# Tuning a nanobody against a PadR family regulator

The target is a bacterial PadR family transcriptional regulator.

Target sequence: MTIERESEKARRNKRETQLFKGLSELALMHLLRNGPEYGLQILDRLRTEAGLDIAEGTLYPLLYRLEKTGLVAADWRIQKDISHPRKYYTLTPAGAAELKIQAEQWLSISDRLRTFLTGGGR

Starting nanobody, numbered sequentially along the chain: QVQLVESGGGLVQPGGSLRLSCVDSRSIIDKGIVNWYRQAPGKERELVAALPEQPQPVYADSVKGRFTISRDNAKNTVYLQMRDLKPEDTAVYYCNLEDEHEDDFSPWGQGTQVTVSS

Predicted structure:
């Protein structure tokens, strides 16, 4: 039934959003570790490299929060042959430290959960 | 609809100065990005300066240190102060207003001619 399919898709999207909220922040900081990126480039790389297909309406509030908390810095640039100024984002030293902590925590939690889910409750 | 009008151009000798004005006659230039472009004869229009909503101005390398963009909210005007002008700066200068979120630009105005010649 089309209505039931749309309702199921909406529920699945909500669960995925809640489950992956921390993953989007972690993946974003990881993408920024090696130099400046602009918004559309970030979206493309999250999708192709991390498998995270998020909307601009999700990305830009996240970037704003990371900037306000000092984990990401932003600057506008004018580049030859580009007709618009572009806002580039970089990971700050505080952001790099936070990325290391969050990545270690995630990998630890992921390993424990994988063992639990595959180990069958011994 | 936003209508931006450029003015302040003229003929100046190398090393001289001019201040261009970008005026919004119908709304306040306090939202979005105000851009300055120039187009020399036979060349494509190029972006030279921008003033984003968070007021950290940004400049093309060719004009950095010589041009200064600023805003006067009381007059709804954005200025481009040009110093140490060179023959290479000769062009028609245009401003526009860009919405950061929607890729939407104000229509091009007539522009203002800047000519740097001895």
């Amino acid at each position: 039934m089309t209505i039931e399919r749309e309702s199921e898709k909406a529920r699945r999207n909500k669960r995925e959003t809640q489950l992956f909220k921390g993953l989007s922040e972690l993946a974003l900081m990881h993408l920024l570790r090696n130099g400046p990126e602009y918004g559309l480039q970030i979206l493309d790389r999250l999708r192709t490299e991390a498998g995270l297909d998020i909307a601009e309406g999700t990305l830009y509030p996240l970037l704003y929060r990371l900037e306000k908390t000092g984990l990401v810095a932003a600057d506008w640039r004018i580049q030859k042959d580009i007709s618009h100024p572009r806002k580039y984002y970089t990971l700050t030293p505080a952001g790099a430290a936070e990325l290391k902590i969050q990545a270690e925590q995630w990998l630890s939690i992921s390993d424990r959960l994988r063992t639990f889910l595959t180990g069958g409750g011994r | 609809q936003v209508q931006l009008v450029e003015s302040g151009g003229g003929l100046v000798q190398p090393g001289g100065s001019l201040r261009l004005s970008c005026v919004d006659s119908r709304s306040i230039i306090d939202k979005g990005i105000v851009n300055w472009y120039r187009q020399a004869p036979g060349k494509e229009r190029e972006l030279v300066a921008a003033l984003p909503e968070q007021p950290q101005p940004v400049y093309a390398d060719s004009v950095k240190g010589r041009f200064t963009i600023s805003r006067d909210n009381a007059k709804n005007t954005v200025y481009l102060q040009m110093r140490d002008l060179k023959p290479e700066d000769t062009a028609v200068y245009y401003c526009n207003l860009e919405d950061e979120h929607e890729d939407d630009f104000s229509p091009w105005g007539q522009g203002t001619q800047v000519t740097v010649s001895s």

None of these binders has been made or tested, so all structures and binding outcomes are computed predictions.

## CDR3 and the neighboring CDR2

Step 1 puts arginine in place of the nanobody's Asp103, in CDR3. For this variant, the predicted affinity improves. Neither side chain holds a steady contact with the target, so contacts don't explain the gain, though the switch to a positive charge may suit the surroundings. Arg103 is carried forward.

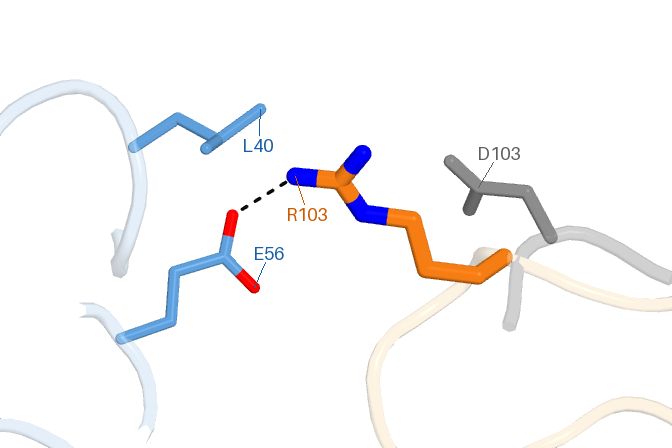
Arginine in place of Asp103, with the old side chain gray, the new one orange and the target's Leu40 and Glu56 blue. Here and below, any dashes link polar atoms that lie close in one sampled model; the text goes by what most predictions agree on, which may be fewer bonds.

Step 2 tries glycine in place of Ala50 in CDR2 and tyrosine in place of Arg103. This is predicted to be a much poorer binder than the best design so far, and it cannot be placed reliably on the target. Ala50 rests against the target's Pro85, and glycine removes that methyl group. Tyrosine also gives up the newly added charge, so either change could be responsible.

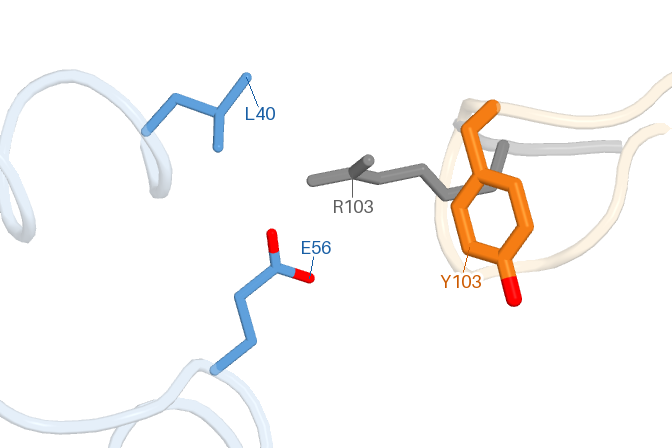
Tyrosine in place of Arg103, overlaid on the earlier design's pose, with target Leu40 and Glu56.

Step 3 brings lysine in place of Pro52 in CDR2 and asparagine in place of Glu98 in CDR3. After these changes, the nanobody is predicted to bind far more loosely. Pro52 sits against the target's Trp76, while Glu98 only grazes target His84 and Pro85. The variant has no dependable pose. Trading a compact ring for a long, charged chain beside tryptophan is a plausible cause, but it isn't tested alone.

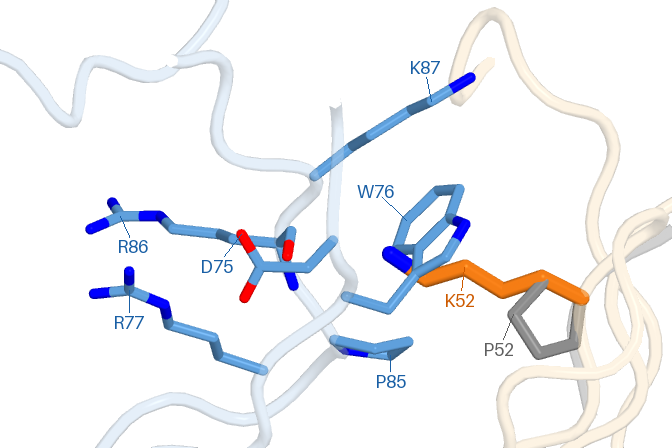
Lysine in place of Pro52, overlaid on the earlier design's pose, with target residues including Trp76 and Pro85.

## The CDR1 face and CDR3 near the target's His84

Step 4 puts tryptophan in place of Ile33 in CDR1. The predicted effect on binding, judged against the best design so far, is a large reduction. Ile33 contacts both Trp76 and Pro85 of the target, and with tryptophan no clear binding mode emerges. The bulky indole probably doesn't fit the space that isoleucine fills.

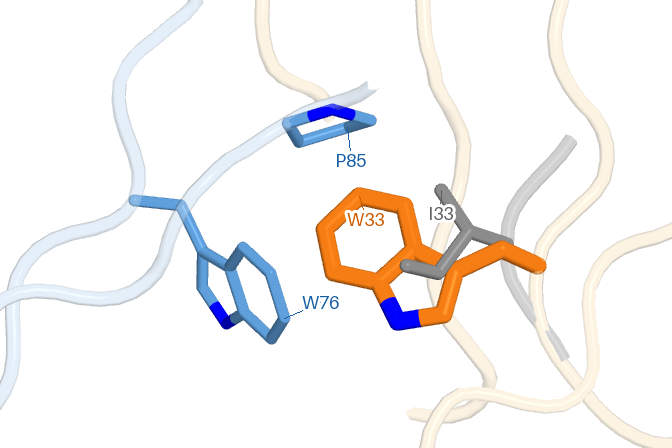
Tryptophan in place of Ile33, with target Trp76 and Pro85.

Step 5 tests glycine in place of Glu102 in CDR3. The computed affinity declines. Glu102 lies against the target's His84, and the glycine variant's position is uncertain. Losing that side chain or loosening the loop may be costly in this particular CDR3 sequence.

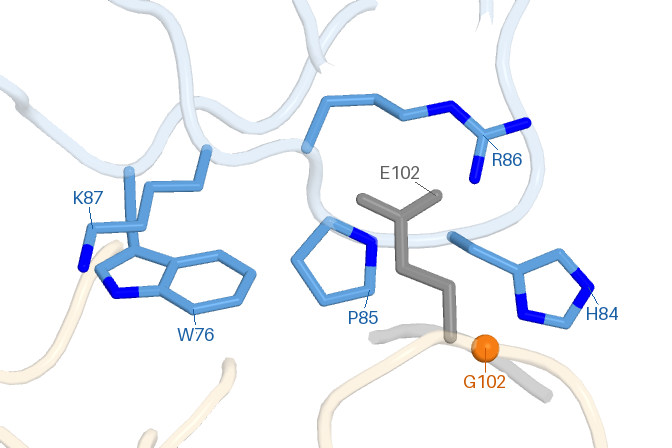
Glycine in place of Glu102, with target residues including His84 and Arg86.

Step 6 has tyrosine in place of Asn35 in CDR1, which is expected to make a far poorer binder than the best design so far. The small asparagine tucks against the target's Pro85, whereas the tyrosine variant finds no convincing placement. I read this as crowding by the larger ring.

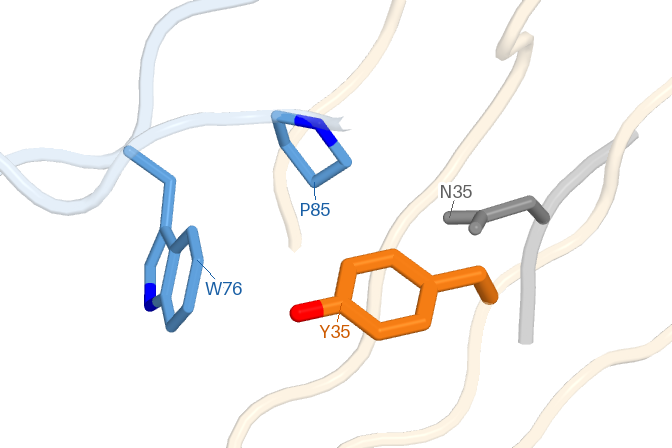
Tyrosine in place of Asn35, with target Trp76 and Pro85.

Step 7 combines lysine in place of Glu98 with valine in place of Arg103. The nanobody is then expected to bind more loosely, and its pose is unresolved. Glu98 only brushes the target's His84 and Pro85, and Arg103 has no stable partner, so the old contacts explain little. Valine does discard the arginine that helped in step 1.

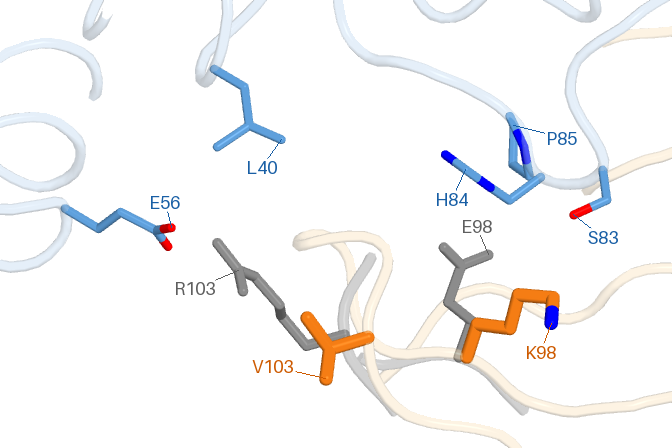
Lysine in place of Glu98 and valine in place of Arg103, with target residues including Glu56 and His84.

## CDR1 and CDR2 along the target's strand and loop

Step 8 introduces tyrosine in place of Gly32 in CDR1 and isoleucine in place of Val58 in CDR2. The expected effect on binding is a large reduction. Val58 lies across the target's Trp76, Arg77 and Ile78, while Gly32 makes no lasting contact. The variant cannot be positioned with confidence. An extra carbon might overfill Val58's site, or tyrosine might distort CDR1.

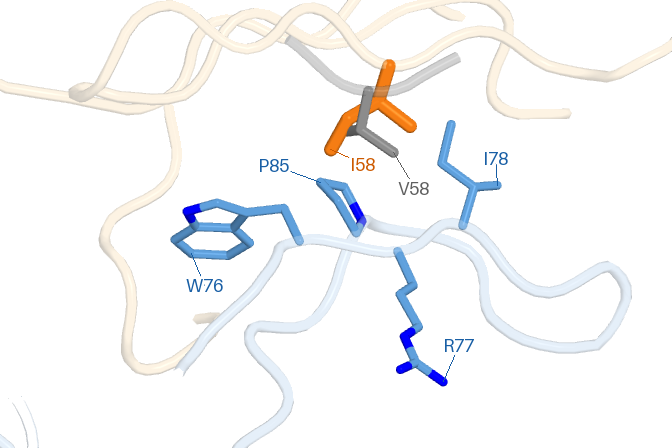
Isoleucine in place of Val58, with target Trp76, Arg77, Ile78 and Pro85.

Step 9 tries aspartate in place of Ala50 and arginine in place of Tyr59, both in CDR2. Predicted affinity falls steeply, and no reliable pose remains. Tyr59 only skims the target's Ile78, but Ala50 sits on target Pro85. A carboxylate there would shed water without gaining a polar partner from the proline ring, making it the likelier culprit.

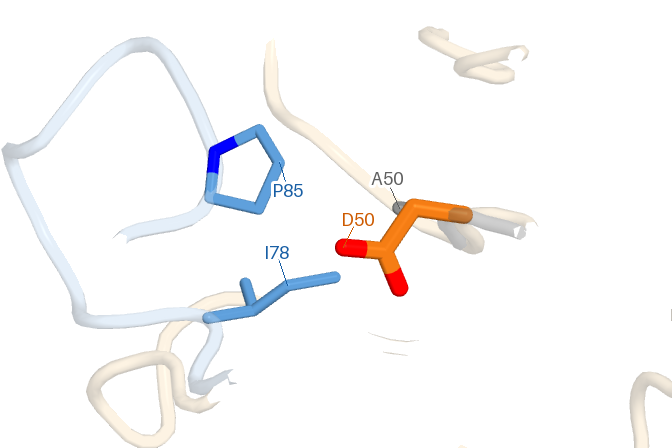
Aspartate in place of Ala50, overlaid on the earlier design's pose, with target Ile78 and Pro85.

Step 10 uses valine in place of Ile33 and phenylalanine in place of His101 in CDR3. The result is predicted to be a poorer binder than the best design so far. Phenylalanine keeps histidine's contact with the target's Tyr60. The shorter valine still reaches target Trp76 but loses Pro85, which may contribute to the decline.

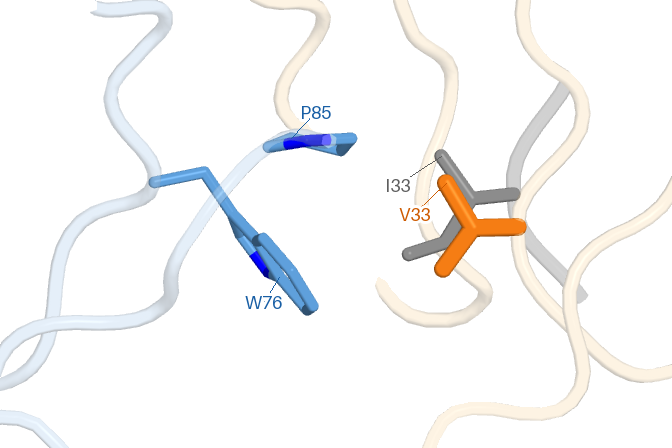
Valine in place of Ile33, with target Trp76 and Pro85.

## The two sides of the target's Trp76, and its His84 loop

Step 11 puts isoleucine in place of Phe105 in CDR3. After this change, the nanobody is expected to bind much as before. Neither residue engages the target consistently in this design, which fits a neutral swap between hydrophobic side chains. The change is not kept.

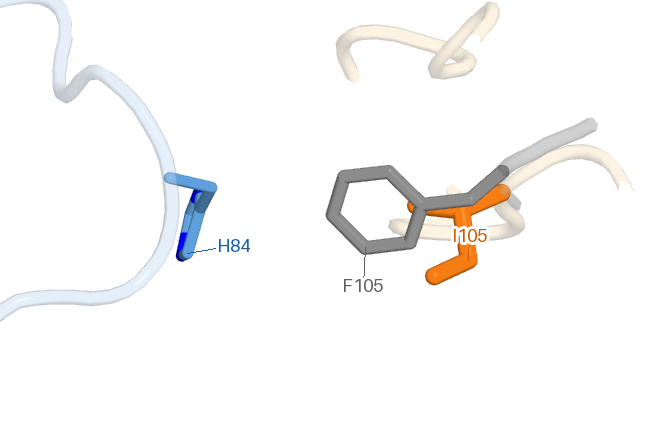
Isoleucine in place of Phe105, with target His84.

Step 12 pairs aspartate in place of Pro55 in CDR2 with proline in place of His101. The predicted effect on binding is an improvement. Pro55 has no regular partner, whereas Asp55 packs against the target's Trp76, hydrogen-bonds to it and forms a salt bridge with target Lys87. Meanwhile, position 101 lets go of target Tyr60, and the nanobody's Glu100 leaves Trp76.

A carboxylate suits a site offering both a hydrogen-bond donor and a positive charge. That is the visible explanation, though proline may also help by stiffening CDR3. Both changes are carried forward.

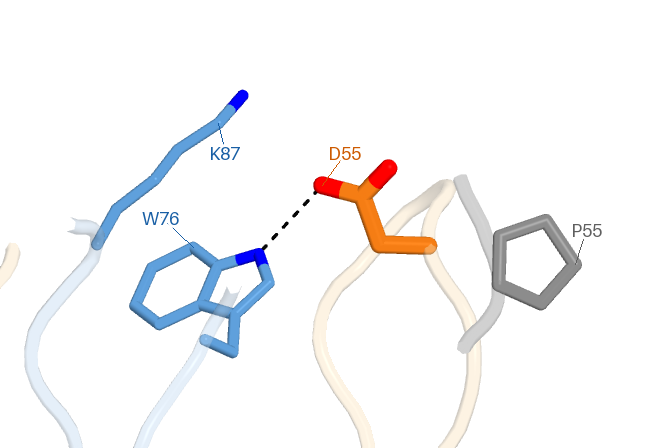
Aspartate in place of Pro55, with target Trp76 and Lys87.

Step 13 tests leucine in place of Ile33 and alanine in place of Pro52. For this variant, modelled affinity drops sharply, with no trustworthy pose. Both original residues press on the target's Trp76, and Ile33 also meets target Pro85. Leucine moves the branch point and alanine removes the ring, so shape probably matters here as well as hydrophobicity.

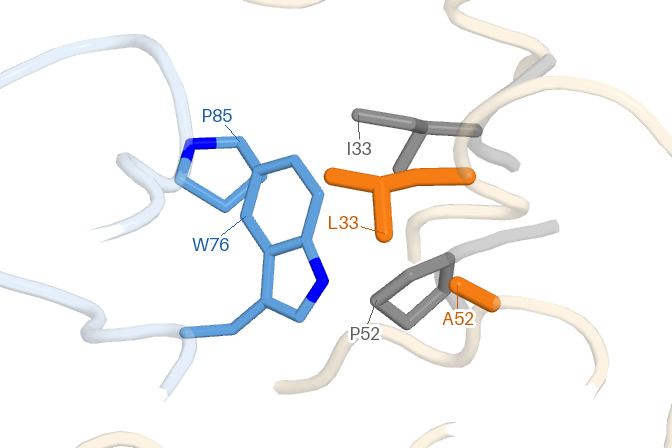
Leucine in place of Ile33 and alanine in place of Pro52, with target Trp76 and Pro85.

Step 14 combines isoleucine in place of Val58 with glycine in place of Glu102. This is expected to be a much poorer binder than the best design so far, and its placement is unclear. Glu102 by now packs against the target's Leu40 and His84, hydrogen-bonds to His84 and forms a salt bridge with target Arg86. Glycine removes that side chain, while isoleucine may disturb the fit along target Trp76, Arg77 and Ile78. Their shares can't be separated.

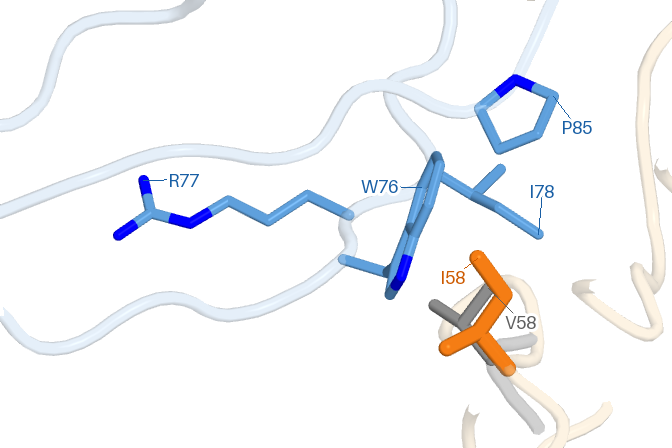
Isoleucine in place of Val58, with target Trp76, Arg77, Ile78 and Pro85.

## Toward the target's helices

Step 15 brings arginine in place of Gln54 in CDR2 and leucine in place of Phe105. After these changes, the nanobody is predicted to bind more tightly. Arg54 just reaches the target's Tyr64, where glutamine had no steady contact. Phe105 has come to rest on target His84 in the best design so far, and leucine preserves that contact.

Elsewhere, the nanobody's Glu98 gains packing and a hydrogen bond with His84, and its Glu102 picks up target Tyr38. CDR3 may be settling better, though neither change can take sole credit. Both are kept.

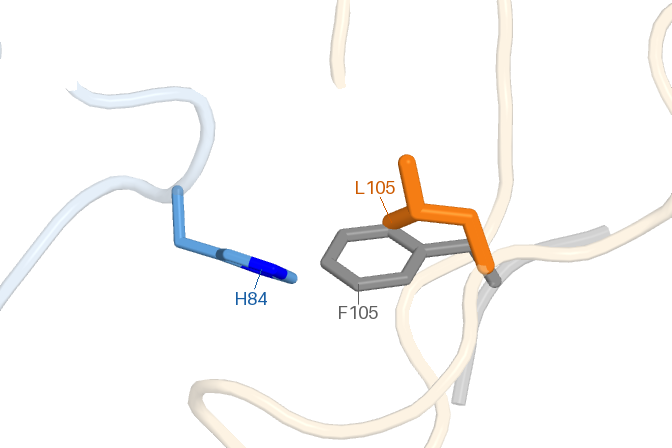
Leucine in place of Phe105, with target His84.

Step 16 tries glutamate in place of Tyr59 and leucine in place of Arg103. The computed effect on binding is a reduction. Position 59 grazes the target's Ile78 either way. Arg103, however, now forms a salt bridge with target Glu56, and leucine trades it for a faint touch on target His84. The nanobody's Glu102 also loses target Tyr38. The missing charge pair seems the likeliest cause, and it offers a reason for step 1's result.

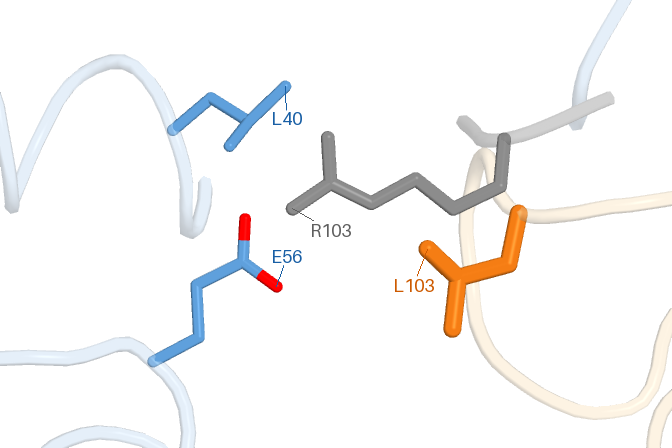
Leucine in place of Arg103, with target Leu40 and Glu56.

Step 17 puts arginine in place of Glu98 and glycine in place of Glu102. For this variant, predicted affinity improves. Arg98 still packs against the target's His84, without glutamate's hydrogen bond. Gly102 only brushes His84, giving up target Tyr38 and Leu40 and the salt bridge with target Arg86. The nanobody's Ile33 and Leu105 lose target Pro85 and His84, respectively, but its Glu100 gains packing against target Tyr60, Trp76 and Lys87.

Glycine at 102 featured in predicted losses in steps 5 and 14, so its value appears to depend on its neighbors. With Arg98 present, it may let CDR3 reseat around Glu100. Both changes are carried forward.

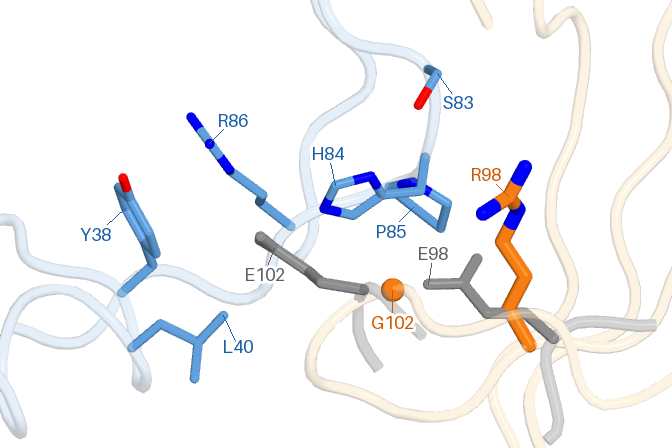
Arginine in place of Glu98 and glycine in place of Glu102, with target residues including Tyr38, His84 and Arg86.

Step 18 has valine in place of Ile33 and arginine in place of Pro101, predicted to give a poorer binder than the best design so far. Valine keeps the contact with the target's Trp76. Pro101 now lies against target Leu40 and Tyr60, with a backbone hydrogen bond to target His84. Arginine retains Tyr60 and gains a salt bridge with target Glu56, but loses Leu40 and that hydrogen bond.

The nanobody's Glu100 also slips off target Tyr60 and Lys87, and its Arg54 leaves target Tyr64. Proline may hold a loop shape worth more than the new charge pair, although valine could share the blame.

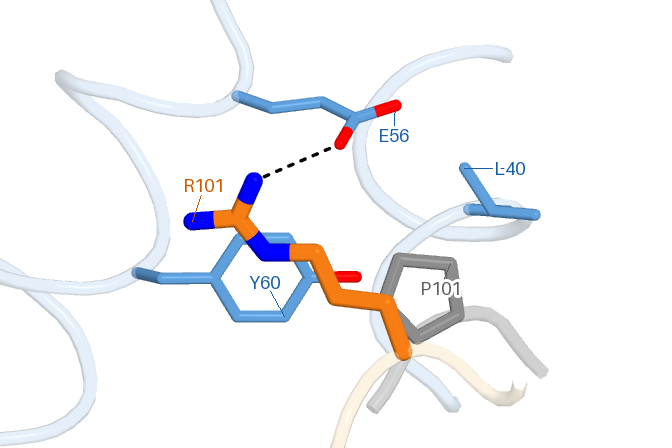
Arginine in place of Pro101, with target Leu40, Glu56 and Tyr60.

## The whole interface

The best design overall comes from step 17. It carries Arg54, Asp55, Arg98, Pro101, Gly102, Arg103 and Leu105, has a confidently modelled interface, and is predicted to bind far better than the starting nanobody.

Final sequence: QVQLVESGGGLVQPGGSLRLSCVDSRSIIDKGIVNWYRQAPGKERELVAALPERDQPVYADSVKGRFTISRDNAKNTVYLQMRDLKPEDTAVYYCNLRDEPGRDLSPWGQGTQVTVSS

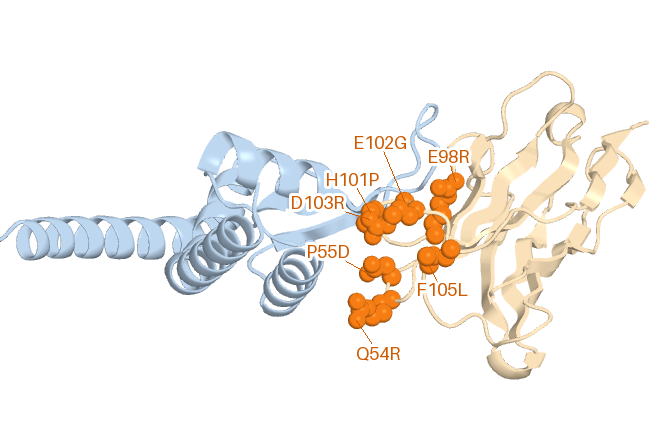
The final complex, with the target pale blue, the nanobody pale orange and side chains that differ from the start as orange spheres.

The predictions favor keeping the compact side chains facing the target's Trp76 and Pro85. The nanobody's Ile33, Pro52 and Val58 meet the tryptophan, while its Asn35 and Ala50 meet the proline. Every variant touching these positions fares worse, though only the changes at 33 and 35 to large aromatics are tested alone. Two framework residues, never varied, complete this patch: Leu47 lies against target Ile78, His84 and Pro85, and Tyr37 hydrogen-bonds to the backbone of target Ser83.

Around that core, the predictions favor matched charges: Asp55 for the target's Lys87, despite nearby target Glu67, and Arg103 for the target's Glu56. In CDR3 they favor Arg98 and Gly102 together with a rigid Pro101. In that arrangement, Arg98 rests on target His84, and Glu100 packs against target Tyr60, Trp76 and Lys87 while hydrogen-bonding to target Tyr89.

The things to avoid are extra bulk at 33 or 35 and, less certainly, reshaping or charging the rest of the core, dropping the positive charge at 103, or giving up Pro101 for a salt bridge.